Client: How does a small binder cover exposed aromatic rings while accommodating the charged lysines around them? That is the problem at this site on a ribbon-helix-helix CopG domain-containing protein from Candidatus Lokiarchaeota.

The target: MTPSNSSEENEKKKPKMDRVTVSLDEFDYKVISKMAKNRNIGLSEATRIVIHNWIETNPDILRTNYGVNIKELTEEIALASMIDSMNEIINKLPQIFQLVDDISLIDLADHLEINVKAVKHLFFTQGEKITKLGMNLKFKGDRIYKLNPR

The starting minibinder: SEAAQLLKNYAASVFGNFRPGDLTEEEFEADYLDIADTFADVFPGEVTQEEYDEIYEELKADFFNQ

Folding the sequences together gives this model.
């Protein structure tokens, strides 16, 4: 069973991919399937290539007909991803420090799925949010300790 | 500087969880130096040695002299 409901969805080694289920009519399915077979790739990859190519070659249609500005959207996604990543990471801290009073930086980084430098950066820049979760954490050597009784 | 303020805020938060009798001056200094070394790794070149020293003396005075 997954340890917490949603933590396993954010897998460690690959970028997140969102999934959409679509029904294709027979013609479209056969076209995509043949493309996949002829290029020796999976159906999912073939579909992603078609979608990406359409988006890449139709920025004016997207803007004019559908109200989508690709440049603005790219900037919004980058900002939202950074914010969501930090909030998600911070919210994992209580669960970890509920189980232990201290942990090595390497092990904490592994649990949070970020590098050690990013862990350190998080604690220096996000102190207010961490304190709101009831934790005061201190670096000592290569470990982080929870101050105050659990 | 902004980086100096981040360092000061973090260190003040850490030491705010101790009473003056909980740490000797030697322990306080060792803990601050560990924080400062960690900060320098993350924010290289953003805090001068003078700023590190000023923050140290201010935090030490606040902690031990009330």

Consultant: Every complex structure here is predicted, and every effect on binding is judged from those models, not measured.

Client: The first step mutates the binder with Tyr10Trp/Phe18Tyr/Asp34Asn. What happens?

Consultant: Predicted binding is weaker. Originally, Tyr10 in binder helix 1 lies against target Phe123, Phe124 and Phe139 and hydrogen-bonds to the Phe139 backbone. Asp34 in helix 2 bonds to the backbone of target Gly141, while loop residue Phe18 has no lasting contact. The variant cannot be placed reliably, so the cause is unclear. The start remains the incumbent, the best design so far.

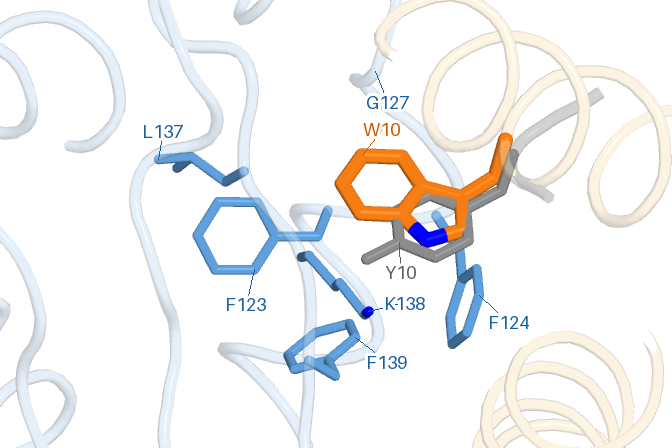
Tyr10Trp, with the old side chain gray, the new one orange, and target residues including Phe123, Phe124 and Phe139 blue. Dashes in these pictures mark polar contacts in a single prediction; the text counts only contacts that most of the models share.

Client: What about Ser13Asp/Asp34Leu/Phe39Ile?

Consultant: Predicted affinity falls sharply, and no dependable pose emerges. Leucine cannot make Asp34's side-chain hydrogen bond, isoleucine replaces a helix 2 ring resting on target Phe124, and Ser13 has no steady contact to lose. Their effects cannot be separated.

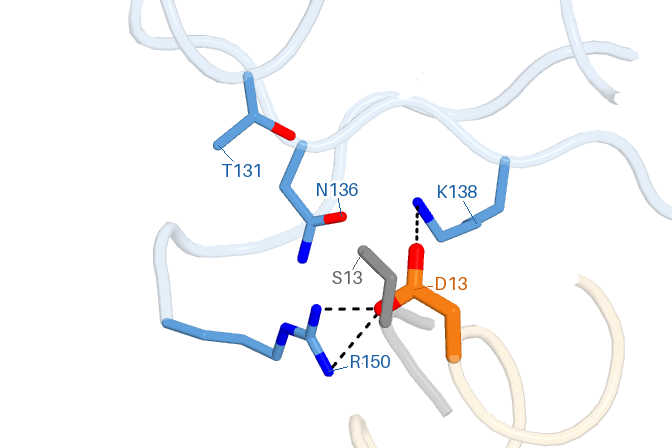
Ser13Asp near target Asn136, Lys138 and Arg150.

Client: And Leu6Tyr alone?

Consultant: It is predicted to bind worse. Leu6 in helix 1 grazes target Phe124 and Thr125, whereas tyrosine settles against Thr125. That added contact does not explain the loss.

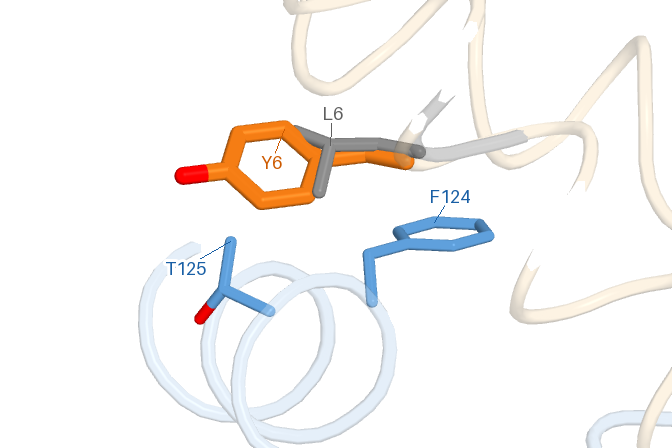
Leu6Tyr beside target Phe124 and Thr125.

Client: What does Phe43Thr do?

Consultant: It is predicted to weaken binding greatly. Phe43, in the loop after helix 2, covers target His121 and Phe124. Threonine is probably too small and polar to substitute, though its own placement is uncertain.

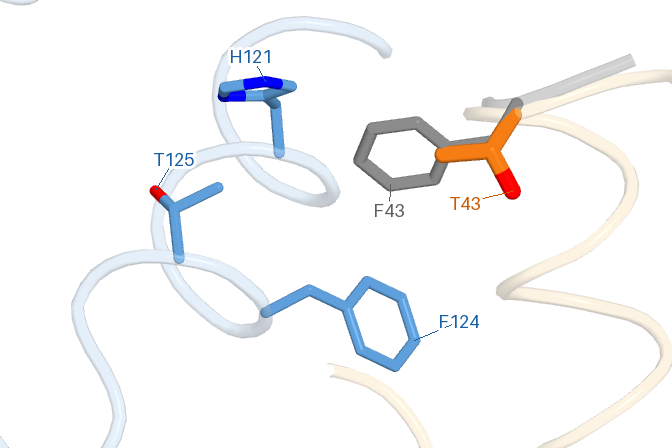
Phe43Thr with target His121, Phe124 and Thr125.

Client: Next comes Leu6Tyr/Val14Phe/Asp41Glu.

Consultant: Predicted affinity rises, and all three mutations enter the incumbent. In helix 1, Phe14 keeps valine's contact with target Lys138 and also reaches Lys140, plausibly lying along their hydrocarbon stems. Glu41 in helix 2 preserves the salt bridge to target Lys120, and Tyr6 meets target Thr125. Since Leu6Tyr alone is unfavorable, the gain probably depends on one or both of the others.

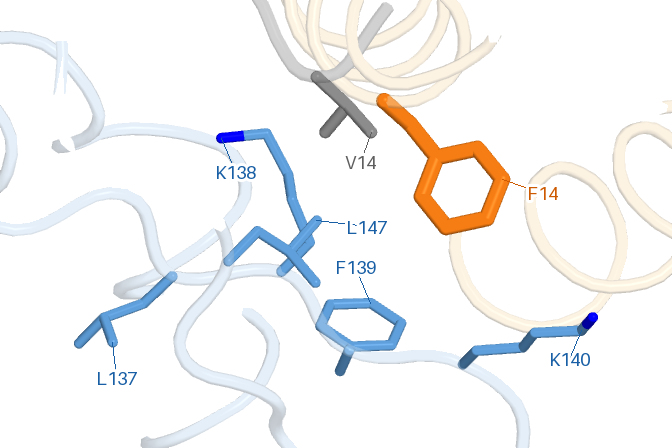
Val14Phe near target Lys138, Lys140 and Leu147.

Client: On that background, Phe39Leu?

Consultant: Predicted binding is stronger, so Leu39 stays. It still contacts target Phe124, which gains binder Ile35 as a neighbor and loses binder Phe43. The smaller side chain may let helix 2 fit around that ring better.

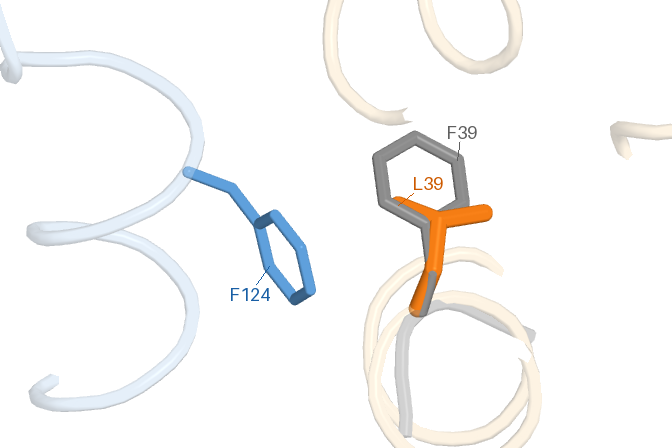
Phe39Leu beside target Phe124.

Client: How does Tyr6Gln/Tyr10Trp/Phe43Tyr fare?

Consultant: It is predicted to bind far worse, with no trustworthy arrangement of the complex. The replaced rings all touch the target: Tyr6 at Phe124 and Thr125, Tyr10 at Phe124, Lys138 and Phe139, and Phe43 at His121. Any of the three mutations could be responsible.

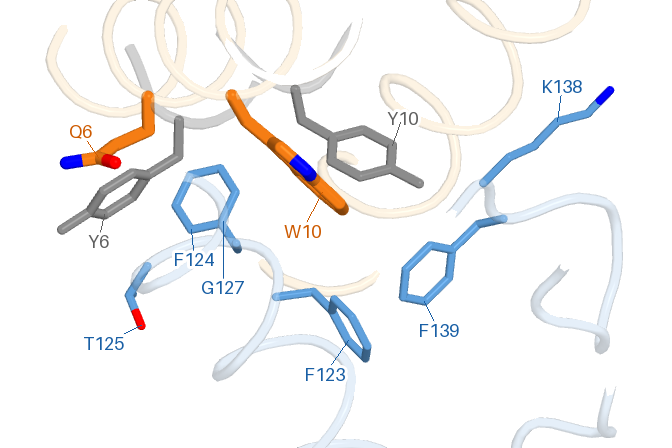
Tyr10Trp and Tyr6Gln with target Phe123, Phe124, Thr125 and Phe139.

Client: And Tyr6Lys/Leu33Pro/Leu39Phe?

Consultant: Predicted affinity falls steeply. Lys6 only brushes target Phe124 and Thr125, and binder Phe43 again replaces Ile35 against Phe124. Binder position 33 makes no stable contact either way, but proline there could distort helix 2.

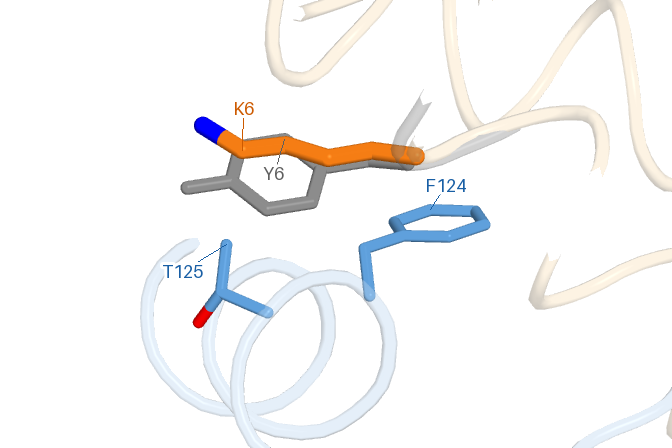
Tyr6Lys beside target Phe124 and Thr125.

Client: What about Glu41Leu?

Consultant: This step is predicted to weaken binding. The salt bridge and packing with target Lys120 disappear, leaving a glancing touch on Lys117. Aspartate and glutamate both form that bridge, which suggests the negative charge matters.

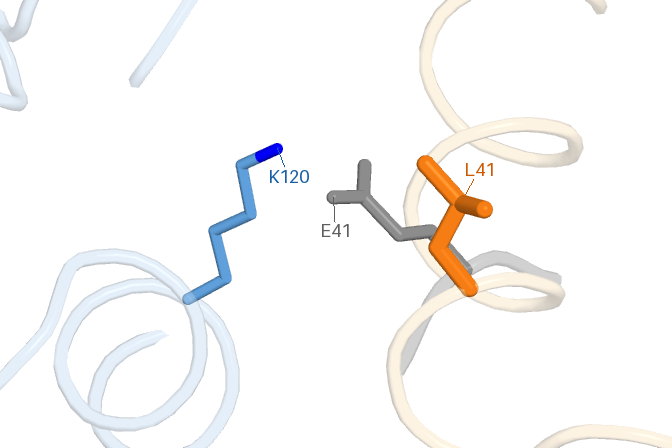
Glu41Leu beside target Lys120.

Client: Then Glu41Arg/Val42Lys/Phe43Tyr?

Consultant: Predicted binding is much weaker, and the pose is unresolved. In the incumbent, Glu41 pairs with target Lys120, Val42 nestles against target Lys120, His121 and Phe124, and Phe43 touches His121. New positive charges may repel that lysine, although the added hydroxyl could also contribute.

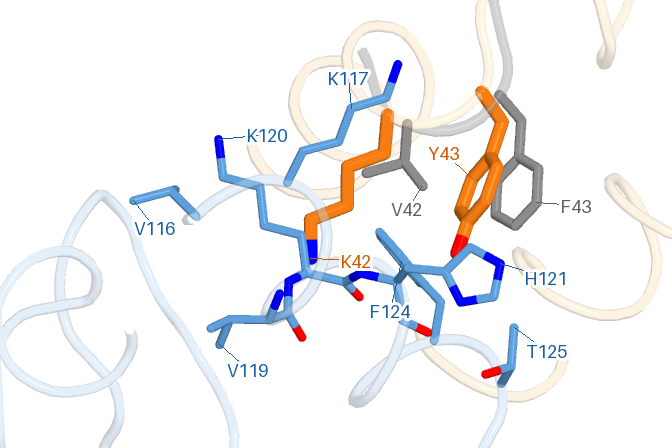
Val42Lys and Phe43Tyr, overlaid on the earlier design's pose, near target Lys120, His121 and Phe124.

Client: What follows from Ser13Ile?

Consultant: A large fall in predicted affinity. In the incumbent, Ser13 in helix 1 hydrogen-bonds to target Lys138. Isoleucine offers only nonpolar contact there, and although binder Phe14 now reaches target Leu147, the extra packing apparently cannot replace the polar interaction.

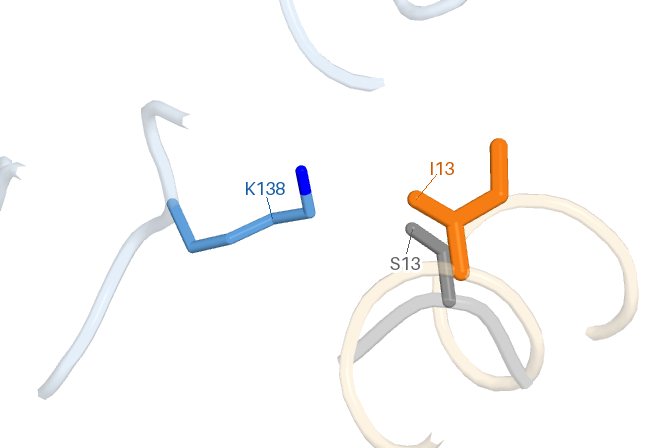
Ser13Ile beside target Lys138.

Client: And Asp34Asn by itself?

Consultant: Predicted binding is about the same, so Asp34 stays. Asparagine keeps the hydrogen bond to the target's Gly141 backbone, suggesting that charge is dispensable here. It also makes this mutation a less likely cause of the first step's loss, though the background differs.

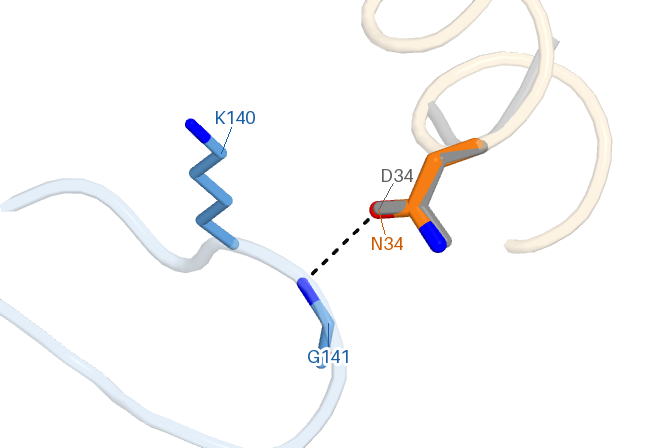
Asp34Asn with target Lys140 and Gly141.

Client: What does Thr38Ser do?

Consultant: It is predicted to strengthen binding, and it joins the incumbent. Ser38 in helix 2 retains threonine's contacts with target Lys120, Phe124 and Phe139 and adds a hydrogen bond to Lys120. Losing the methyl group may free the hydroxyl to turn toward the lysine.

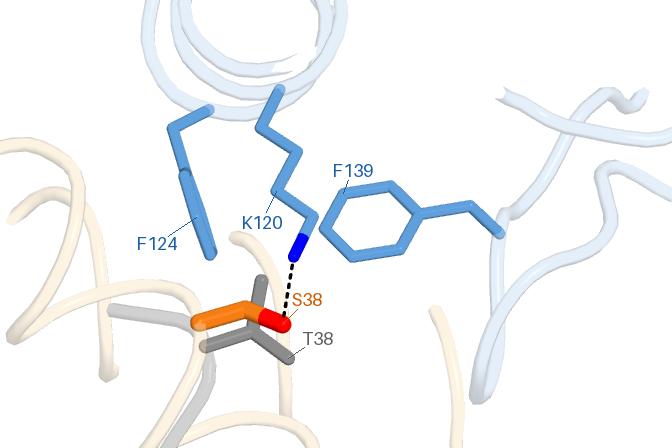
Thr38Ser among target Lys120, Phe124 and Phe139.

Client: How about Tyr10Ile?

Consultant: The design is predicted to bind much worse and has no convincing docked position. Tyr10 spans target Phe123, Phe124, Lys138 and Phe139 and bonds to the Phe139 backbone. Isoleucine lacks both ring and hydroxyl, and either loss could matter.

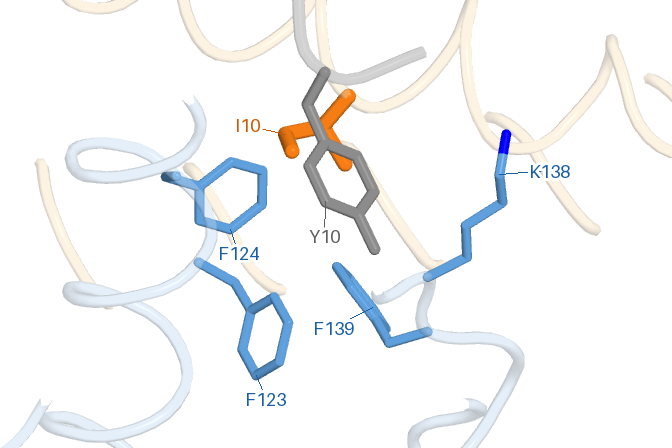
Tyr10Ile with target Phe123, Phe124, Lys138 and Phe139.

Client: And Gly16Ser?

Consultant: Predicted affinity holds roughly level, so Gly16 remains. This helix 1 position seems peripheral: glycine has no consistent partner, and serine merely skims target Pro149.

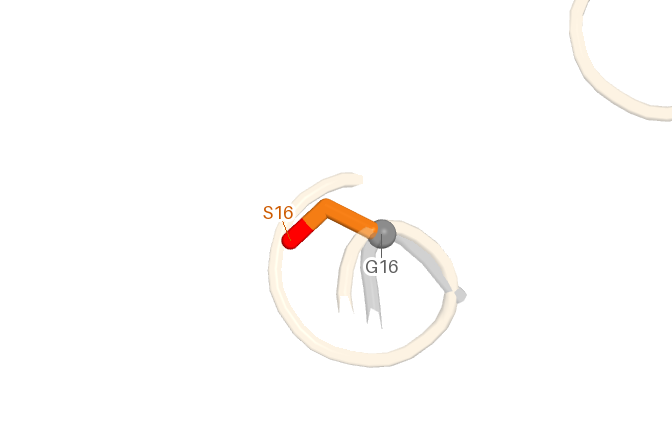
Gly16Ser, with no target residue close enough to draw.

Client: What happens with Tyr6Arg/Asp34Gly/Leu39Trp?

Consultant: Predicted binding is far weaker. Arg6 loses hold of target Phe124 and Thr125, and Gly34 loses the bond to target Gly141. Trp39 still meets target Phe124, but binder Phe43 takes over from Ile35 there, and binder Tyr10 stops packing against target Phe123 and Phe139. Tryptophan may crowd the patch, but this step does not isolate it.

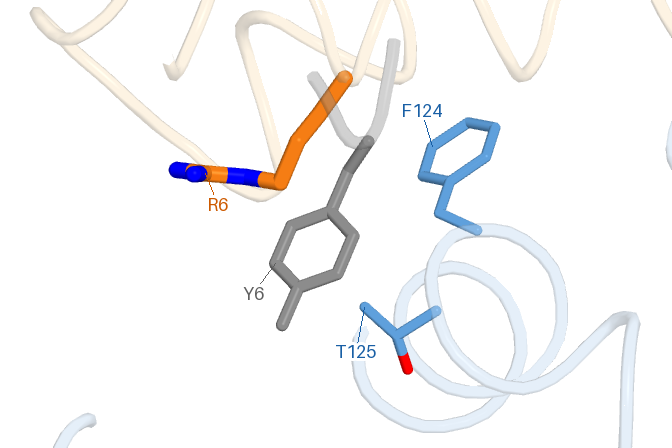
Tyr6Arg near target Phe124 and Thr125.

Client: And Phe63Tyr?

Consultant: Predicted binding is essentially unchanged, and the incumbent stands. Neither ring engages the target from this position in helix 3.

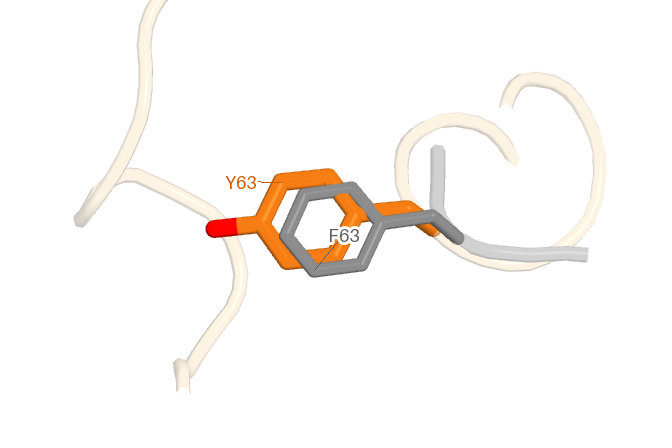
Phe63Tyr, with no target residue near enough to show.

Client: Which design comes out best overall?

Consultant: The one carrying Leu6Tyr/Val14Phe/Thr38Ser/Phe39Leu/Asp41Glu, which has a confidently modelled interface and is predicted to bind far better than the start.

Its sequence: SEAAQYLKNYAASFFGNFRPGDLTEEEFEADYLDIADSLAEVFPGEVTQEEYDEIYEELKADFFNQ

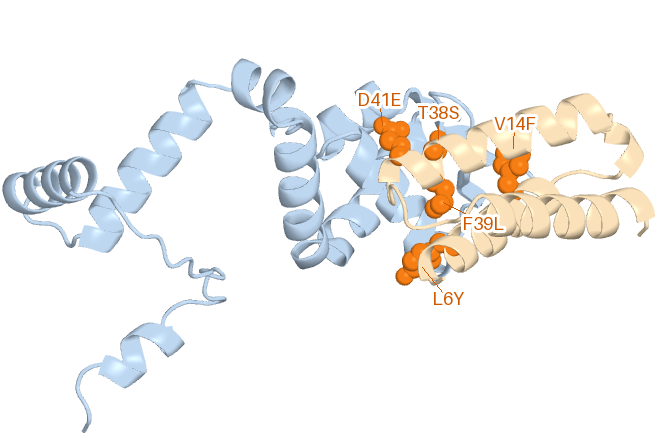
The final complex, with the target pale blue, the binder pale orange and side chains that differ from the start as orange spheres.

Client: So what does this target want from a binder?

Consultant: The predictions favor a closely fitted nonpolar cover for the target's surface around Phe124 and Phe139. On the binder, that means tyrosine at 10 for packing and a backbone hydrogen bond, phenylalanine at 43, and leucine over phenylalanine at 39, supported by Ile35 and Val42. Tyr6 and Phe14 extend the cover, though their benefit appears only in combination with Glu41.

Around that patch, the models favor polar partners for the target's lysines: binder Ser13 for Lys138, and Ser38 and an acid at 41 for Lys120. Binder position 34 accepts aspartate or asparagine. Binder Asp31 pairs with target Lys140 and binder Asn17 with target Asn136, but neither is varied.

The predictions argue against swapping the rings at 10 or 43 for small branched residues, or putting hydrophobic side chains at 13 or 41. Less certainly, since the evidence comes from combined mutations, they disfavor positive charge at 6, 41 or 42, tryptophan at 10 or 39, and proline within helix 2.